# Designing an antibody Fv against a Hymenobacter STAS domain-containing protein

The target is a STAS domain-containing protein from Hymenobacter: MATTATFTVHASSQQTNAGLSLRGSCHSTSAARQLEQAVSELLAAGRPFIWVDCRYLLFLSWHGQRAVFNAHQQARQAGCTLYWCGFTPSVRGQLADTGLHLLLNLLPAGSYQGPTALLKEPLPAALHTRTFKQ

The starting Fv, numbered sequentially along its heavy (H:) and light (L:) chains, with target residues left unprefixed, is: VH: EVKLVESGEGLVKPGGSLKLSCAASGFTHGFLLMSWVRQTPEKRLDWVAYIEYKSSYTYYADTVKGRFTISRDNARNTLYLQMSSLKSEDTAMYYCTRMGFKGLGGDFAVWGTGTTVTVSS VL: DIVMTQSQKFMSTSVGDRVSVTCKASQNVRKYVAWYQQKSGQSPKVVIYSASNRHSGVPDRFTGSGSGTDFTLTISNVQSEDLAEYFCHQDDSDPITFGGGTKLEIK

All structures and binding outcomes here are computational predictions, and none has been measured.

## The surface around W62 and R33

What happens when H:L33F in CDR-H1 is paired with H:E52T in CDR-H2? The candidate comes out behind the starting design in the prediction. H:F33 keeps the leucine's contact with W62 and adds T98. However, H:E52 rested against S61 and hydrogen-bonded to the W62 backbone, and the shorter threonine does neither. The H:K54 salt bridge to D97 also goes. These polar losses may outweigh the added packing.

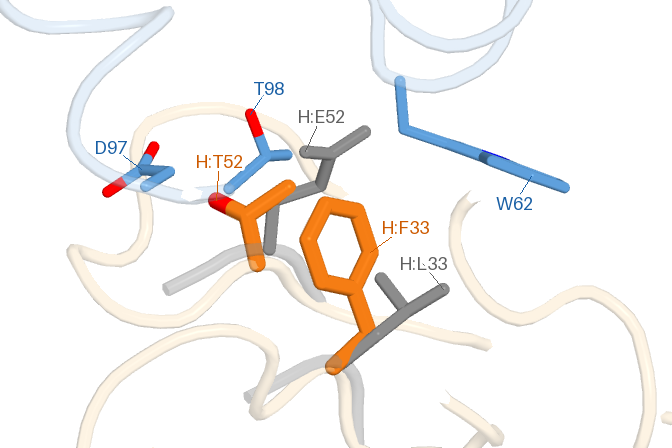
H:E52T and H:L33F near W62, D97 and T98, with the old binder laid onto the new pose, old side chains gray, new ones orange and target residues blue. Each close-up shows one of several predicted models, with close polar atoms joined by dashes; the text follows the consensus of the predictions, so the two can differ.

How does the Fv respond to H:Y53I with L:R30K? Computed binding goes down. Neither residue at H:53 holds a steady contact. In CDR-L1, L:R30 lies near the positive R33 and R66, but compensates by packing against R33 and forming a salt bridge with E36. Lysine loses both interactions while staying near R33, so it plausibly keeps the repulsion without the reward.

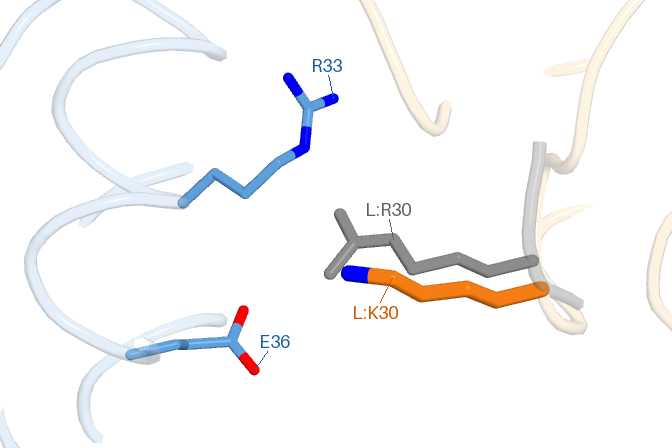
L:R30K beside R33 and E36.

What about H:Y59E and L:N28Y? This candidate ranks far lower. H:Y59 only grazed H27, F59 and S61, L:N28 only brushed R33, and neither replacement makes a lasting contact. Backbone hydrogen bonds from H:L104 to R66 and L:D94 to T29 disappear, but the slight contacts at the mutated sites do not explain so large a drop.

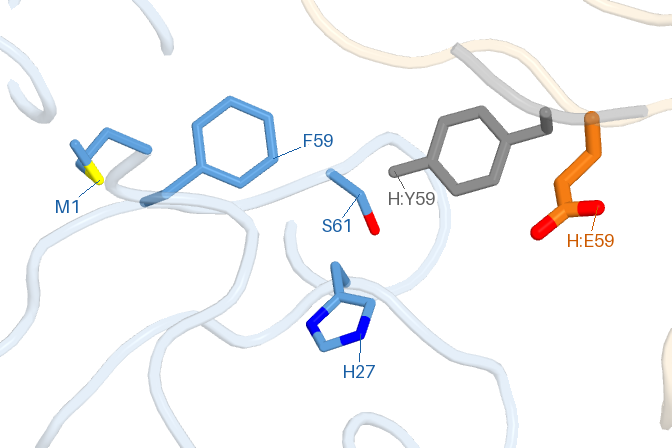
H:Y59E near H27, F59 and S61.

Where do H:Y57R and H:G105P lead? The result is a much poorer predicted binder, with no reliable bound structure. H:Y57 had lain against A2 and F59, while H:G105 in CDR-H3 just skimmed R66. Arginine may be a poor substitute for a ring beside F59, or proline may constrain the loop.

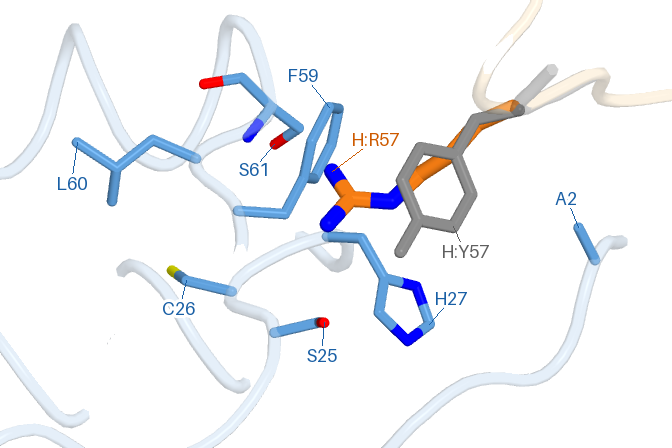
H:Y57R near A2, H27 and F59, with the variant laid onto the earlier design's pose.

What follows from H:E52Y, H:G105Y, L:D91Y and L:D94I together? Computed binding falls steeply, and the complex cannot be modelled with confidence. The three acidic residues had supplied hydrogen bonds to W62, R66 and T29, along with the salt bridge from L:D91 to R66. Bulky, uncharged replacements probably disrupt this network, although no single mutation can be blamed.

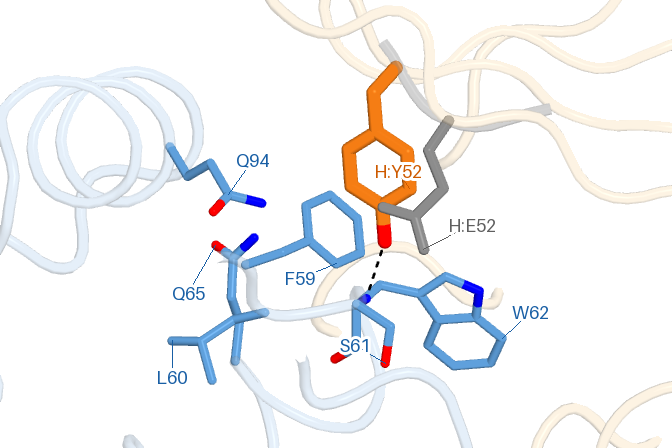
H:E52Y near F59, S61 and W62.

## CDR-H3 and the helix carrying R66 and F69

How does H:S56G fare alongside H:G103F? The candidate ranks higher and becomes the working design, carrying both mutations forward. H:56 has no steady contact before or after. At H:103, where glycine made none either, phenylalanine now packs against F69. Burying one aromatic ring against another is the likeliest source of the gain, which comes despite losing the H:L104 backbone hydrogen bond to R66.

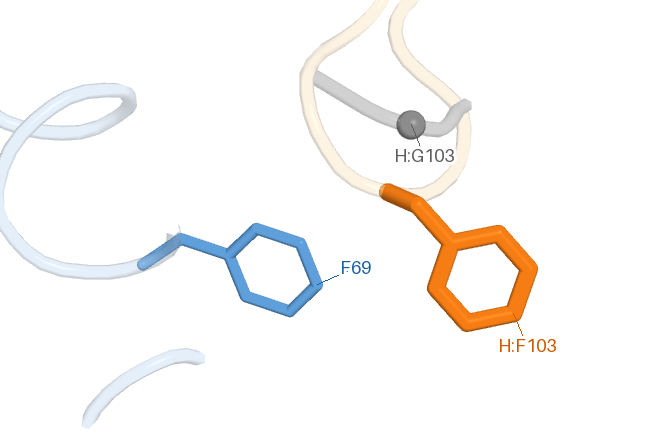
H:G103F beside F69.

What do H:L104Q and L:Y32Q do to this working design? They are predicted to be strongly deleterious. H:L104 covered Q65, R66 and F69, whereas glutamine trades that packing for a hydrogen bond to the T98 backbone. L:Q32 still touches R66 but loses the tyrosine's hydrogen bond to N70. This helix seems to prefer broad, largely nonpolar cover to flexible amides.

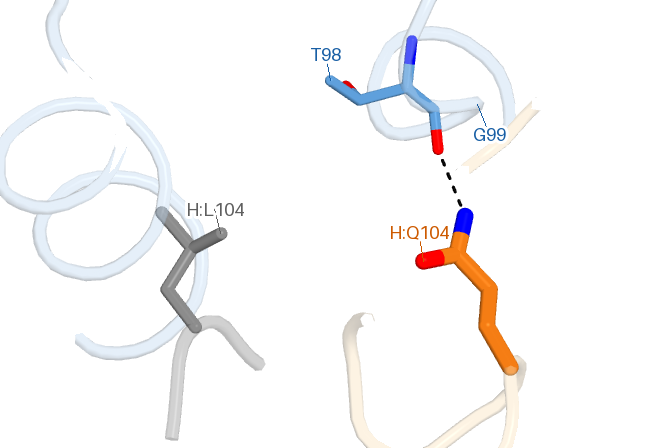
H:L104Q near T98 and G99, with the old binder laid onto the new pose.

What is the effect of L:R30Y, L:D91Y, L:S93T and L:D94M? The candidate comes out far behind in the prediction and has no dependable pose. L:R30 had paired with E36, L:D91 met W62 and R66, L:S93 rested on T29, and L:D94 hydrogen-bonded to T29 and H63. Removing three charged side chains at once probably spoils the light chain's match to this polar surface.

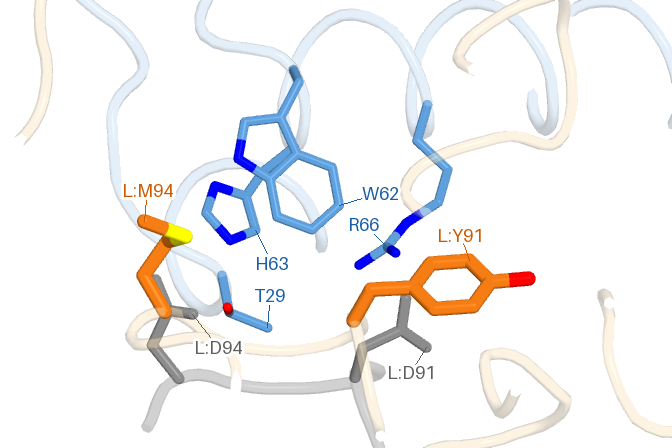
L:D94M and L:D91Y among T29, W62, H63 and R66.

## The patches at T29, F59 and H63

How does H:G30L combine with L:S93I? The candidate ranks lower. L:I93 touches T29 just as serine did, and H:L30 finds no stable partner where glycine had grazed D97. Meanwhile, the neighboring H:F31 loses its packing on W62 and T98. Replacing glycine may reshape CDR-H1, with no new contact to repay the change.

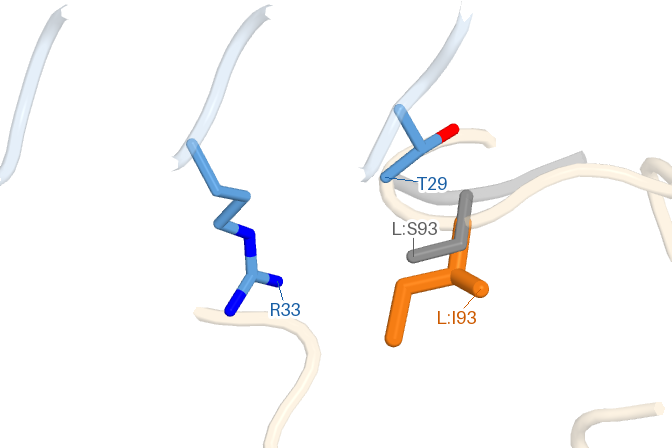
L:S93I near T29 and R33.

What comes of H:Y50D, H:S55F, H:Y57L and L:Y32E? Computed binding drops sharply, leaving no trustworthy arrangement of the complex. H:Y50 had packed on and hydrogen-bonded to W62, H:Y57 covered H27, F59 and S61, and L:Y32 engaged R66 and N70. H:S55 sat against F59. Losing three tyrosines probably removes too much fitted surface, and phenylalanine at H:55 may add crowding.

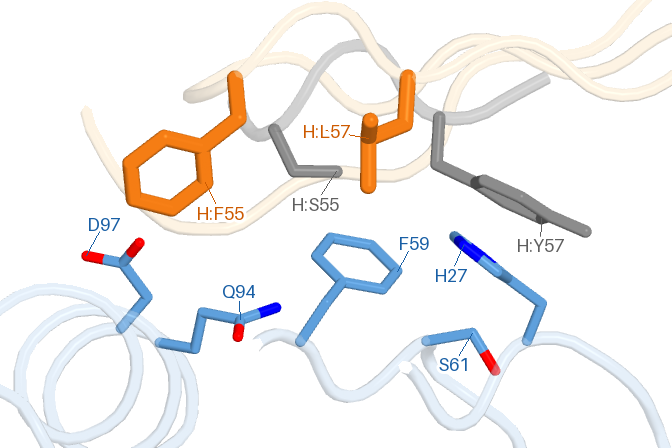
H:Y57L and H:S55F near H27, F59 and S61, with the variant laid onto the earlier design's pose.

And if H:L104P accompanies L:D94K? The pair is predicted to be highly deleterious, and no convincing pose emerges. Proline is unlikely to reproduce the leucine's reach across Q65, R66 and F69. Lysine reverses the charge at L:94 and cannot accept a hydrogen bond as aspartate can, which may cost the side-chain interaction with H63.

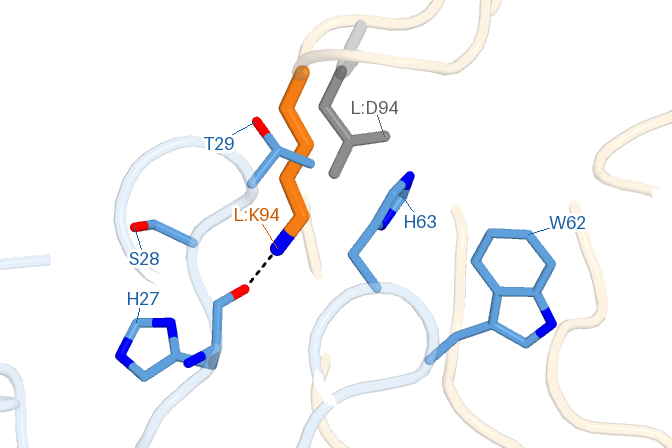
L:D94K near T29, W62 and H63.

## CDR-H2 and the helix carrying D97

What happens with H:Y53R, H:K54R, H:K102E and L:I96F? This is a better predicted binder, and all four mutations enter the working design. H:R53 forms a salt bridge with D97 where tyrosine had no steady contact. H:R54 keeps the lysine's bridge to D97, adds packing on G93 and Q94, and hydrogen-bonds to the G93 backbone.

The other two positions also lacked steady contacts before. Now H:E102 pairs with R66 and L:F96 packs on W62, while H:L32 takes over from H:F31 against W62 and T98. Complementary charges and extra cover for the tryptophan plausibly explain the gain, though the contributions cannot be separated.

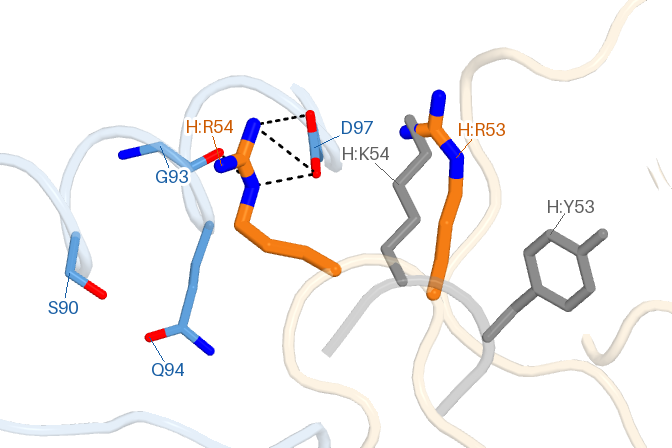
H:K54R and H:Y53R near G93, Q94 and D97.

How do H:L32Q, H:Y50I, H:E52Y and H:E102D compare with that design? The candidate ranks much lower. H:Q32 retains W62 but loses T98, and H:I50 no longer holds W62 at all. H:Y52 packs on F59 and S61 but gives up the hydrogen bond to the W62 backbone. H:D102 keeps its charge yet loses the R66 salt bridge, probably because aspartate is one carbon shorter.

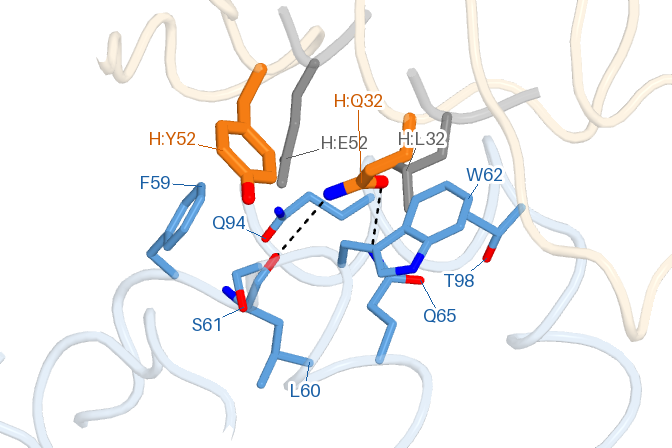
H:E52Y and H:L32Q near F59, S61, W62 and T98.

What results from H:E52L, H:R54Y, H:L104H and L:S93V? Computed binding goes down, so the working design stands. H:L52 keeps S61 but loses the hydrogen bond to W62, and H:Y50 also lets go of that tryptophan. H:Y54 preserves the packing and gains a backbone hydrogen bond to D97, but lacks the salt bridge and the bond to G93. L:V93 merely touches T29, where serine had formed a hydrogen bond. H:H104 adds a hydrogen bond to the T98 backbone, apparently too little to offset these losses.

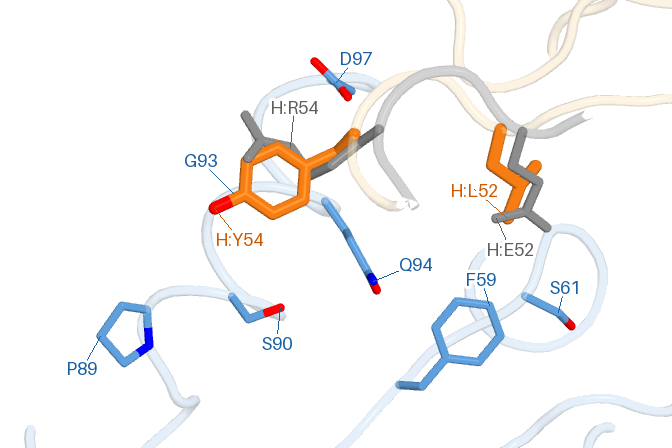
H:R54Y and H:E52L near S61, G93, Q94 and D97.

## What this target wants from a binder

The best design carries H:Y53R, H:K54R, H:S56G, H:K102E, H:G103F and L:I96F, and ranks far above the start with a confidently predicted interface: VH: EVKLVESGEGLVKPGGSLKLSCAASGFTHGFLLMSWVRQTPEKRLDWVAYIERRSGYTYYADTVKGRFTISRDNARNTLYLQMSSLKSEDTAMYYCTRMGFEFLGGDFAVWGTGTTVTVSS VL: DIVMTQSQKFMSTSVGDRVSVTCKASQNVRKYVAWYQQKSGQSPKVVIYSASNRHSGVPDRFTGSGSGTDFTLTISNVQSEDLAEYFCHQDDSDPFTFGGGTKLEIK

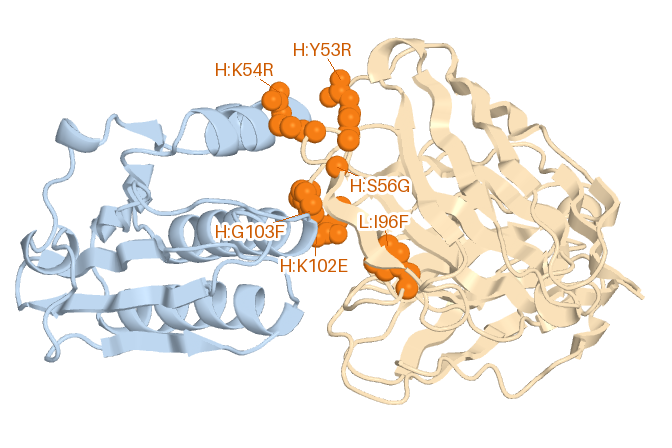
The final complex, with the target pale blue, the binder pale orange and side chains that differ from the start as orange spheres.

The predictions favor nonpolar and aromatic cover for W62, supplied by H:L32, H:L33, H:Y50, H:F101 and L:F96, with glutamate at H:52 hydrogen-bonding to its backbone. They also favor rings at H:57 against F59, H:103 against F69 and L:32 against R66 and N70, plus leucine at H:104.

Around this packing, they favor matched charges: arginines at H:53 and H:54 for D97, H:E102 and L:D91 for R66, L:D92 for R33, and L:R30 for E36. The small polar L:S93 and L:D94 suit T29 and H63.

Because every candidate combines mutations, these preferences remain inferences. The predictions argue against replacing H:E52, H:L104 or the CDR-L3 aspartates tested, removing contacting tyrosines, shortening side chains that form salt bridges, and adding bulk at the expense of existing hydrogen bonds.